The target is the transcriptional regulator MraZ from Aeromonadales.

Target sequence: MFTGLLLSGTNDVSLDLKGRMAIPARYKELIKDESDGQLIVTRSLFDKCLWIYPTSEWENVVESLGALPTITDPLCRTIQRIVLGSAVFCSLDAQGRILIPQELRTEASLEKKAFLIGFNNKFELWSEENFKAQREIDNNLLMDACKSMESHSLLANLKL

Starting minibinder sequence: ESEVERLRRMIEFLEQLLAEAEEIIRNSSGGAAVAHARRQQRFLIQMIAYLRRRLRKAERAEAQ

Predicted structure:
Amino acid sequence: MFTGLLLSGTNDVSLDLKGRMAIPARYKELIKDESDGQLIVTRSLFDKCLWIYPTSEWENVVESLGALPTITDPLCRTIQRIVLGSAVFCSLDAQGRILIPQELRTEASLEKKAFLIGFNNKFELWSEENFKAQREIDNNLLMDACKSMESHSLLANLKL
Amino acid sequence: ESEVERLRRMIEFLEQLLAEAEEIIRNSSGGAAVAHARRQQRFLIQMIAYLRRRLRKAERAEAQ
């Protein structure tokens, strides 16, 4: 169930030599309205990309992470350490750009060409190389499926 | 849970993490662990400041 922000769409973006990236115009008003131009950038838990949250959505992430039983569960502590430990504030500048810190650019293999994907409550920022590699993995997963999506218990009623 | 209570709980959580980062900085002889802890400290100070501004606004709204 979607109870908050719904971001969608794939955008070609580029980073300049200092790591600045223009946010596509269609998202700028929403970012200003939802978070006063403030974004949080961190590592993805699952993919070789960066996660970029408006601060209003990041509040929900902080709340969820704070509820994890990190004393008794090493996986929960690792999740918290990766997502919070890599996080950086990135504000829109006067030209509608954000600066991606070098450490995070290195983590995601970001160079000049990248793809910014709206993904529900956040953006994903992918290097060109990692995006193409992930597309191949996704395509192979679908090609390797032994049964139709209709026989998958969670996908049986999917409307396409 | 009220918005004020939610914000106070989140600030308390982040303050605990900030204390942990500061302990690493105090007790480590340097290197990658200290550098990481200092970046974490900077982020947490900013996030706590942001949430405290949100909290003050929420407290004023409840007072009216």
């Amino acid at each position: 169930m979607f109870t908050g922000l719904l971001l969608s769409g794939t955008n070609d973006v580029s980073l300049d030599l200092k790591g600045r990236m223009a946010i596509p115009a269609r998202y700028k008003e929403l970012i200003k309205d939802e978070s006063d131009g403030q974004l949080i950038v961190t590592r993805s838990l699952f993919d070789k990309c960066l996660w970029i949250y408006p601060t209003s959505e990041w509040e929900n992430v902080v709340e969820s992470l704070g509820a994890l039983p990190t004393i008794t569960d090493p996986l929960c502590r690792t999740i918290q350490r990766i997502v919070l430990g890599s996080a950086v504030f990135c504000s829109l500048d006067a030209q509608g750009r954000i600066l991606i810190p070098q450490e995070l650019r290195t983590e995601a293999s970001l160079e000049k060409k990248a793809f910014l994907i709206g993904f529900n409550n956040k953006f994903e920022l992918w290097s060109e190389e990692n995006f193409k590699a992930q597309r191949e993995i996704d395509n192979n997963l679908l090609m390797d499926a032994c049964k139709s999506m209709e026989s998958h218990s969670l996908l049986a009623n999917l409307k396409l | 849970e009220s918005e004020v209570e939610r914000l106070r709980r989140m600030i308390e959580f982040l303050e605990q993490l900030l204390a942990e980062a500061e302990e690493i900085i105090r007790n480590s002889s340097g290197g990658a662990a200290v550098a990481h802890a200092r970046r974490q400290q900077r982020f947490l100070i900013q996030m706590i400041a942001y949430l405290r501004r949100r909290l003050r606004k929420a407290e004023r709204a409840e007072a009216q």

All structures and binding outcomes here are computed predictions, and none has been tested by experiment.

## Candidate 1

What is E1F/R6N/F13Y/R54Q likely to do to binding? In the starting design, our first parent, E1 lies near the like-charged target E63. R6 forms salt bridges with target E59 and E63, R54 pairs with target E59, and F13 packs against target V62, L65, G66, Q80 and L84.

Result: Likely diminish it greatly, so the parent stays. No reliable pose emerges. Losing the arginines or adding a hydroxyl to a hydrophobic contact could each be responsible.

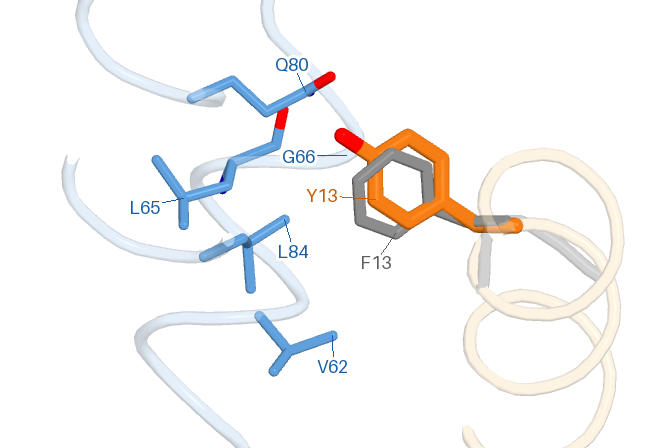
F13Y overlaid on the parent's pose near target V62, L65 and L84, with the old side chain gray, the new one orange and target residues blue. Throughout, dashed lines are the polar contacts of just the one model drawn; some don't hold up in repeat predictions, and the text doesn't count them.

## Candidate 2

Can R6Q/L17E/E20D/F43N out-bind the parent? On the binder's first helix, R6 pairs with target glutamates, L17 grazes target Q80 and L84, and E20 has no steady partner. On the second, F43 packs against target I40, W58, A87, V88 and F89.

Result: No, it is predicted to fall far short and is dropped. Its placement is uncertain. Removing R6's charge and F43's ring are plausible causes, though neither is isolated.

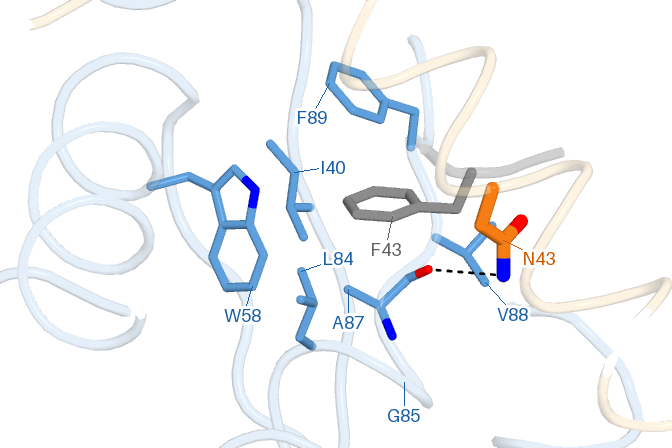
F43N beside target I40, W58, A87, V88 and F89.

## Candidate 3

Evaluate F43I/R54K: better binder, worse binder, or equivalent? F43 fills the hydrophobic patch around target W58, while R54, farther along the second helix, pairs with target E59.

Result: Worse binder, by prediction, and not kept. K54 preserves the salt bridge, but I43 reaches only target A87 and V88. The lost aromatic packing is the likelier cause.

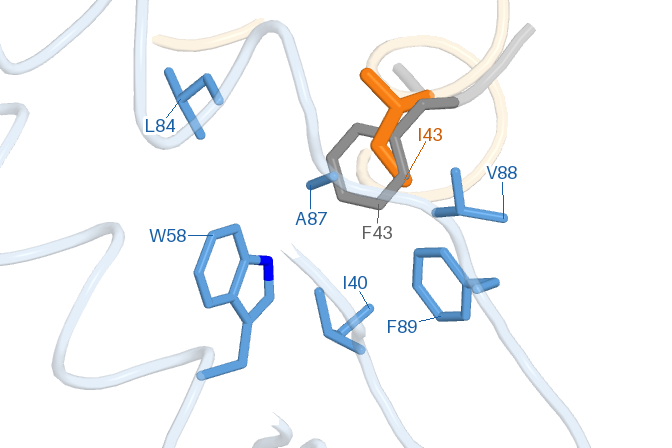
F43I with target W58, A87, V88 and F89.

## Candidate 4

Is this binder improved by F13I/Q46W? F13 covers the target surface from V62 to L84, and Q46, on the second helix, rests against target F89.

Result: It appears not; predicted binding worsens sharply, and the parent stands. The model finds no dependable pose. Isoleucine may cover too little surface, or tryptophan may crowd its site.

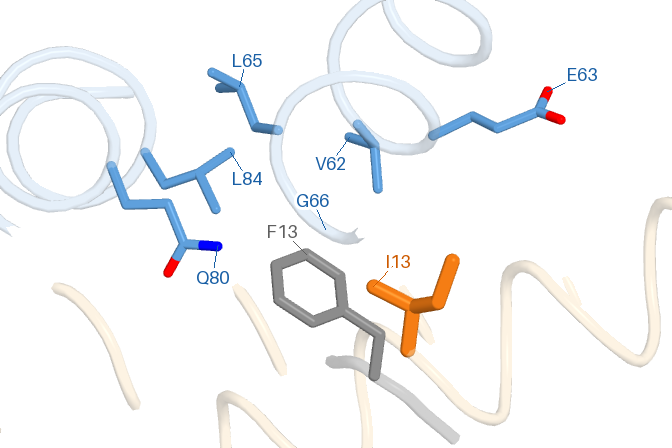
F13I among target V62, L65, G66, Q80 and L84.

## Candidate 5

What is F43L likely to do to binding? The parent's ring touches target I40, W58, A87, V88 and F89.

Result: Likely diminish it, so F43 stays. Leucine keeps target A87, V88 and F89 but, like isoleucine, misses I40 and W58. Hydrophobicity alone seems insufficient here without the reach of a ring.

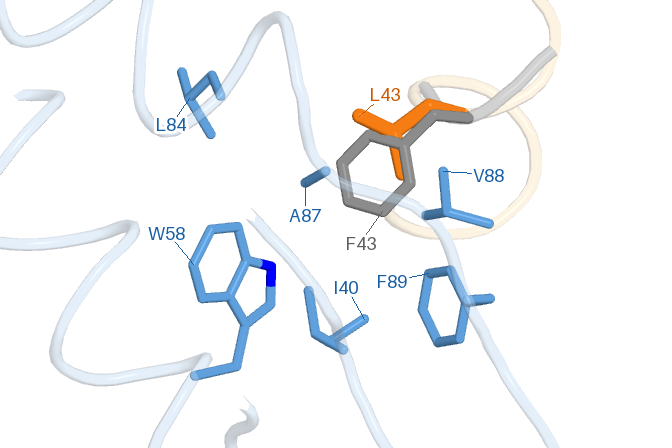
F43L near target I40, W58, A87 and F89.

## Candidate 6

Can R6F out-bind the parent? R6 forms salt bridges with target E59 and E63 and a hydrogen bond with target N60.

Result: No, it falls far short in the prediction and is discarded. No trustworthy pose remains. Phenylalanine offers neither charge nor hydrogen bonds, so it probably suits this acidic stretch of target helix poorly.

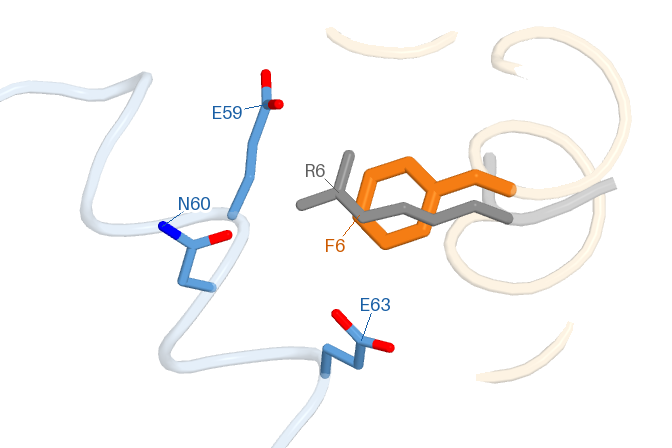
R6F facing target E59, N60 and E63.

## Candidate 7

Evaluate L17E: better binder, worse binder, or equivalent? L17, one helical turn beyond F13, only brushes target Q80 and L84.

Result: Better binder, as modeled, and the new parent. E17 forms a salt bridge with target R77 and packs on target L84, which binder L14 now also reaches. An underused hydrophobic side chain seems to have given way to a useful charge pair. Candidate 2 also carried L17E, so its other mutations probably masked the benefit.

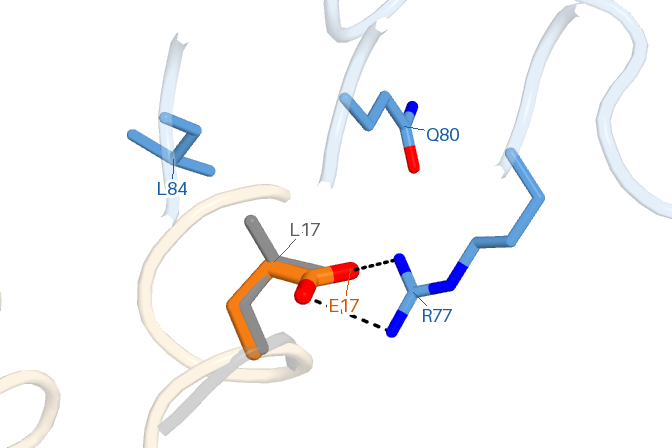
L17E with target R77, Q80 and L84.

## Candidate 8

Is this binder improved by Y50L? Y50, on the second helix, packs against target T55 and E59 and hydrogen-bonds to the latter.

Result: It appears not; predicted binding is about the same, and Y50 stays. L50 touches only target T55. Binder R6 loses its salt bridge to target E59, while binder M10 packs against that glutamate. The tyrosine's hydrogen bond looks dispensable.

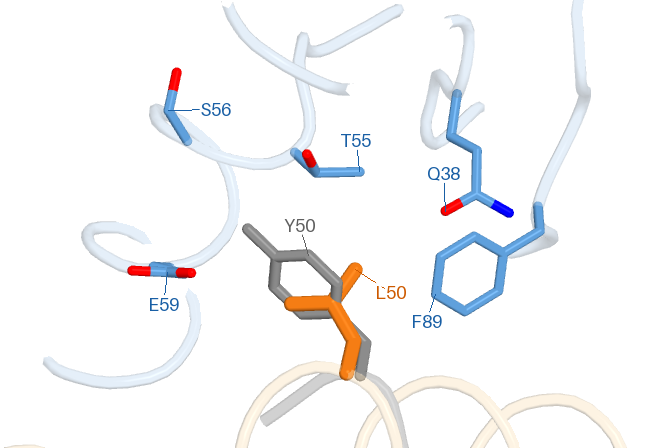
Y50L near target T55, E59 and F89.

## Candidate 9

What is L14M/F43Y/Y50A/L51Y likely to do to binding? L14 touches target V62 and L84, F43 occupies the patch around target W58, and Y50 and L51 both lean on target E59.

Result: Likely diminish it greatly, and the parent is retained. Without a credible pose, no single mutation can be blamed. Shrinking position 50 while enlarging position 51 may upset the fit against the target helix.

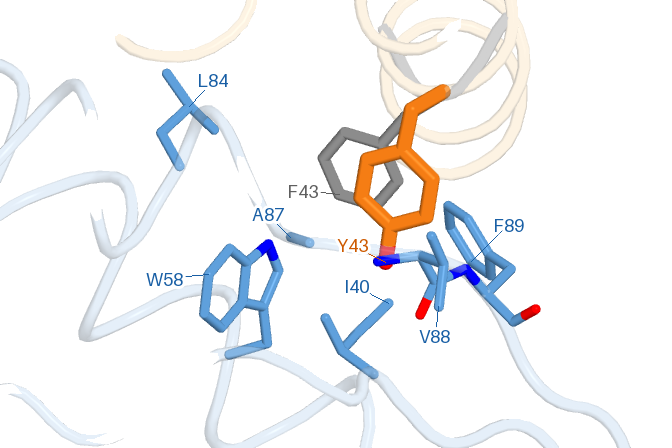
F43Y overlaid on the parent's pose beside target W58, L84, A87 and F89.

## Candidate 10

Can L51W out-bind the parent? L51, on the second helix, packs against target E59.

Result: No, it is predicted to fall far short, so L51 stays. W51 touches more of the target, reaching W58, E59 and V62, yet binder L14 loses target L84 and binder Y50 loses its hydrogen bond. The bulky ring may shift the helices out of their preferred fit.

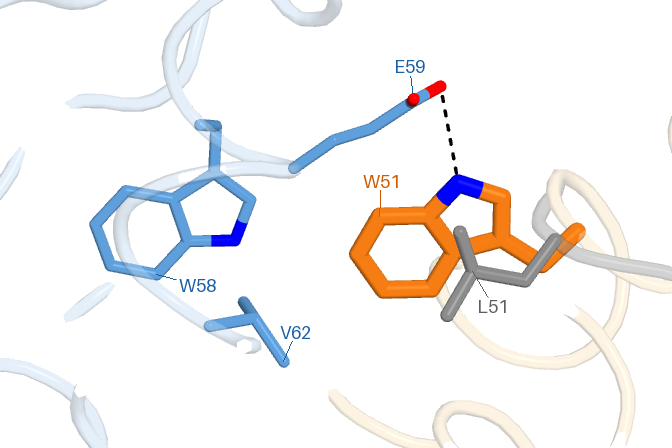
L51W against target W58, E59 and V62.

## Candidate 11

Evaluate Q40F/F43Y: better binder, worse binder, or equivalent? Binder Q40 only skims target G85. One turn away, F43 contacts target I40, W58, A87, V88 and F89.

Result: Better binder in the model, and both mutations carry forward. F40 packs on target L84 and G85. Y43 hydrogen-bonds to target W58 and packs against it, along with L84, A87 and F89. Glycine's lack of a side chain probably leaves room for F40, while tyrosine keeps a ring and adds a polar anchor. Their separate contributions are unknown.

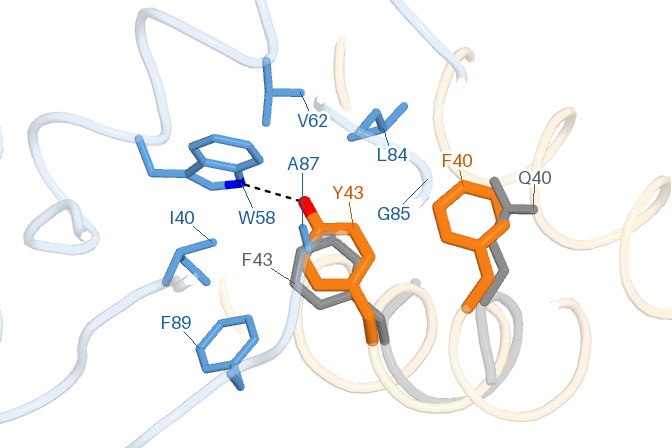
Q40F/F43Y with target W58, L84, G85, A87 and F89.

## Candidate 12

Is this binder improved by Y50H? Y50 rests on target T55 and E59, donating a hydrogen bond to the glutamate.

Result: It appears not; the prediction hardly changes, and the parent stays. H50 keeps the hydrogen bond and packing with target E59 but gives up T55. Binder R6 also lets go of that glutamate. A smaller polar ring seems an adequate substitute.

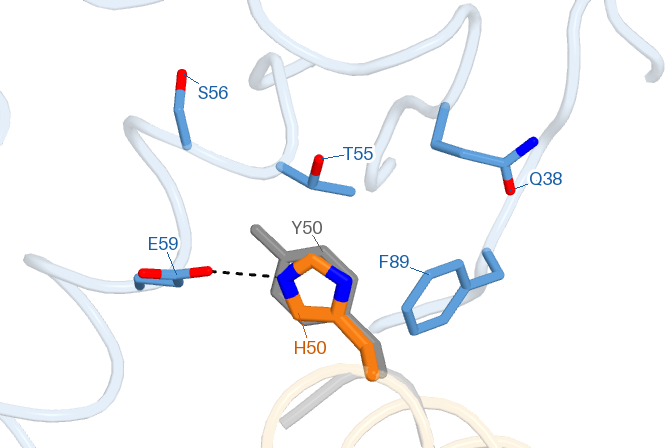
Y50H beside target T55, S56 and E59.

## Candidate 13

What is Q41R likely to do to binding? Q41 sits on the second helix, with no lasting contact to the target.

Result: Likely nothing, and it is not adopted. R41 finds no partner either, so the added charge presumably has little to act on.

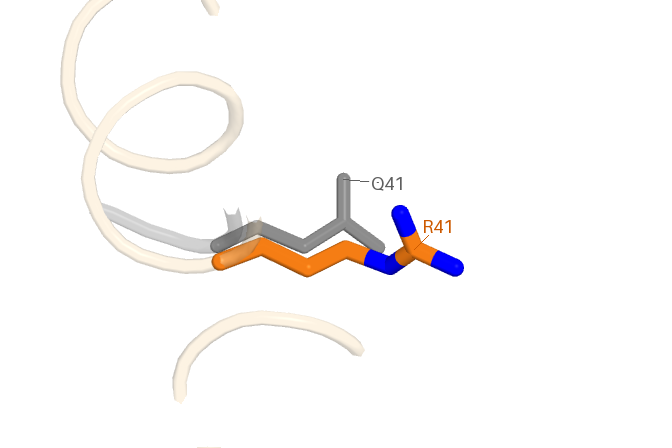
Q41R, with no target residue close enough to draw.

## Candidate 14

Can G30D out-bind the parent? G30 lies in the loop between the binder's helices and has no steady target contact.

Result: No, the prediction is a tie, so G30 remains. D30 also stays clear of the target, which probably explains the indifference.

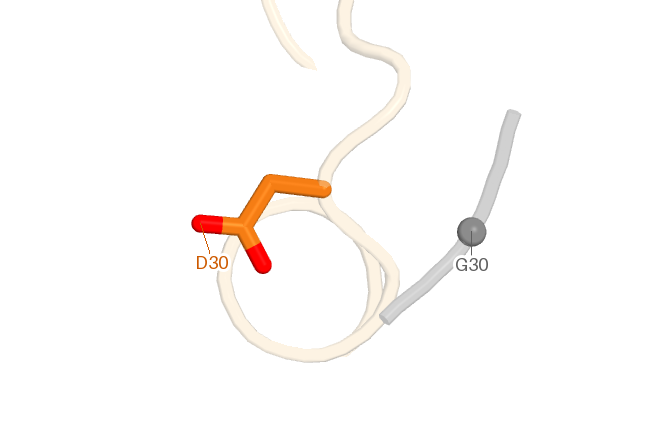
G30D with the old binder overlaid on the new pose and no target residue near enough to show.

## Candidate 15

Evaluate R6K/Y50A: better binder, worse binder, or equivalent? R6 engages target E59, N60 and E63, while Y50 contacts target T55 and E59.

Result: A much worse binder, by prediction, and set aside. K6 keeps the salt bridge to target E63 but loses E59 and N60, and A50 makes no steady contact. Lysine may lack arginine's hydrogen-bonding range, or alanine may leave a gap; this pair cannot tell us which.

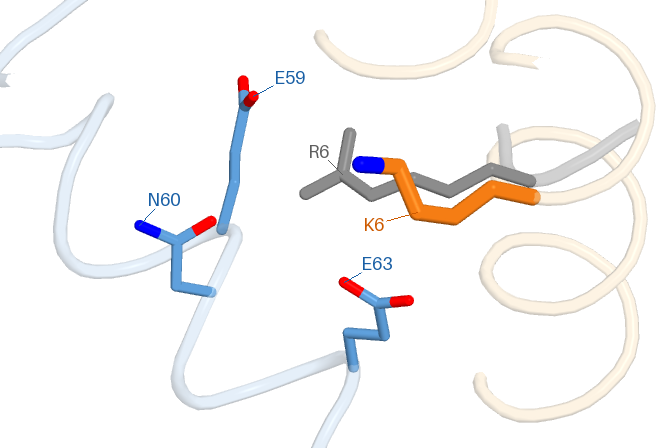
R6K opposite target E59, N60 and E63.

## Candidate 16

Is this binder improved by E1D/M10F? E1, at the binder's tip, is near target E63. M10, on the first helix, packs against target E59, V62 and E63.

Result: It appears not; modeled binding worsens greatly, and the parent holds. The pose becomes unreliable. E1D preserves the charge, so suspicion falls on the rigid ring replacing flexible methionine, though that is not tested alone.

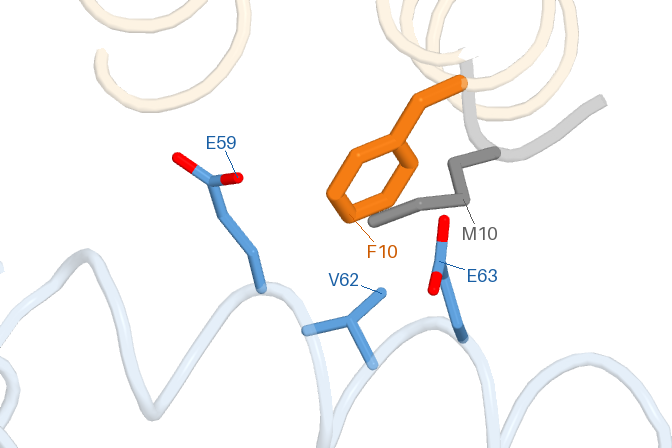
M10F next to target E59, V62 and E63.

## Candidate 17

What is Y50Q/L51I likely to do to binding? Both parent residues pack on target E59, and Y50 also hydrogen-bonds to it and touches target T55.

Result: Likely diminish it, so neither is kept. Q50 retains the hydrogen bond without the packing, and I51 still touches target E59. Binder R6 loses that glutamate, and binder L14 loses target L84. Thinner packing at position 50 or isoleucine's lower helix preference could contribute.

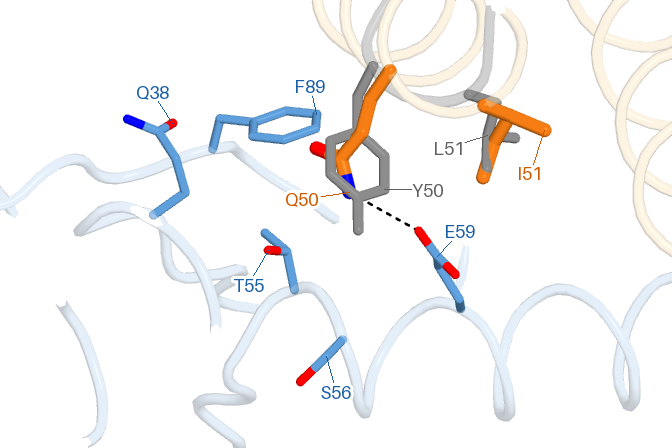
Y50Q/L51I near target T55, E59 and F89.

## Candidate 18

Can F13M out-bind the parent? F13 spans target V62, L65, G66, Q80 and L84.

Result: No, it is expected to fall far short, and F13 stays. M13 reaches only target V62 and G66. Binder L14 loses target L84, and binder E17 and E20 lose their salt bridges to target R77. The ring probably seats this whole stretch of the first helix.

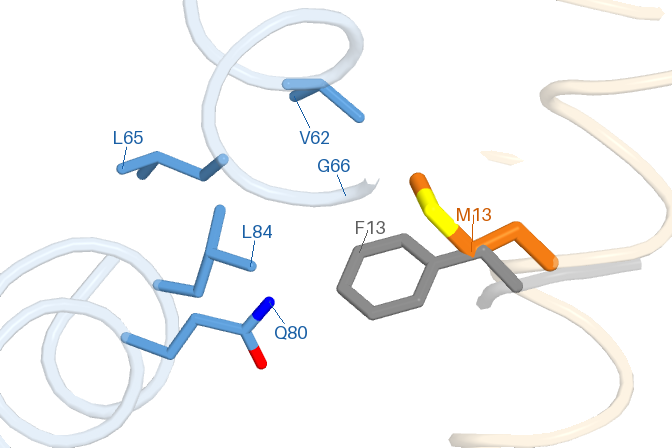
F13M amid target V62, L65, G66, Q80 and L84.

## Candidate 19

Evaluate E1M/L7F/A32G/Y50H: better binder, worse binder, or equivalent? E1 lies near the like-charged target E63, and L7 grazes target E59. A32, on the second helix, has no steady partner, while Y50 contacts target T55 and E59.

Result: Better binder, as predicted, and all four mutations are kept. M1 and F7 hardly touch the target, G32 stays clear, and H50 hydrogen-bonds to and packs on target E59. Binder R6 loses its salt bridge to target E59, and binder R9 its bridge to target E63. Y50H alone made no difference, and less repulsion between acidic residues may help, but the contacts do not clearly explain the gain.

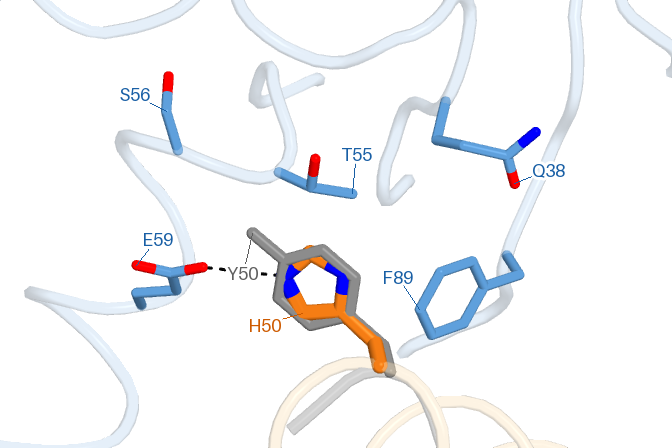
Y50H with target T55, S56, E59 and F89.

## What MraZ wants from a binder

Candidate 19 is the best design overall, carrying E1M/L7F/L17E/A32G/Q40F/F43Y/Y50H. It is predicted to bind far better than the start, with a confidently modeled interface.

Final sequence: MSEVERFRRMIEFLEQELAEAEEIIRNSSGGGAVAHARRFQRYLIQMIAHLRRRLRKAERAEAQ

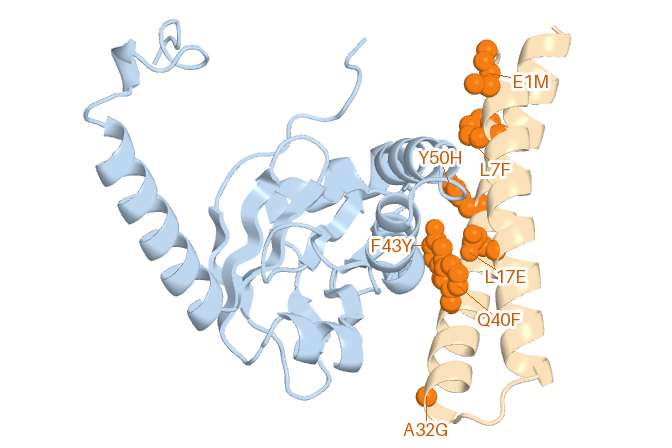
The whole final complex, with the target pale blue, the binder pale orange and side chains that differ from the start as orange spheres.

The predictions favor an aromatic center. Binder position 13 prefers phenylalanine against target V62, L65 and L84, flanked by M10 and L14. Position 43 needs a ring that reaches target W58, and does best as tyrosine paired with F40 over target L84 and G85. Binder Q46 and M47 complete the packing on target F89.

Around that center, the predictions favor complementary charges: binder R6 toward target N60 and E63, R54 toward target E59, and E17 and E20 toward target R77. Position 50 accepts tyrosine, histidine or leucine, while substitutions at positions 30 and 41, away from the target, make little difference.

The models argue against aliphatic replacements at binder positions 13 and 43, phenylalanine in place of R6, and tryptophan at 51. Phenylalanine at 10 and alanine at 50 also deserve caution, although they are seen only alongside other mutations.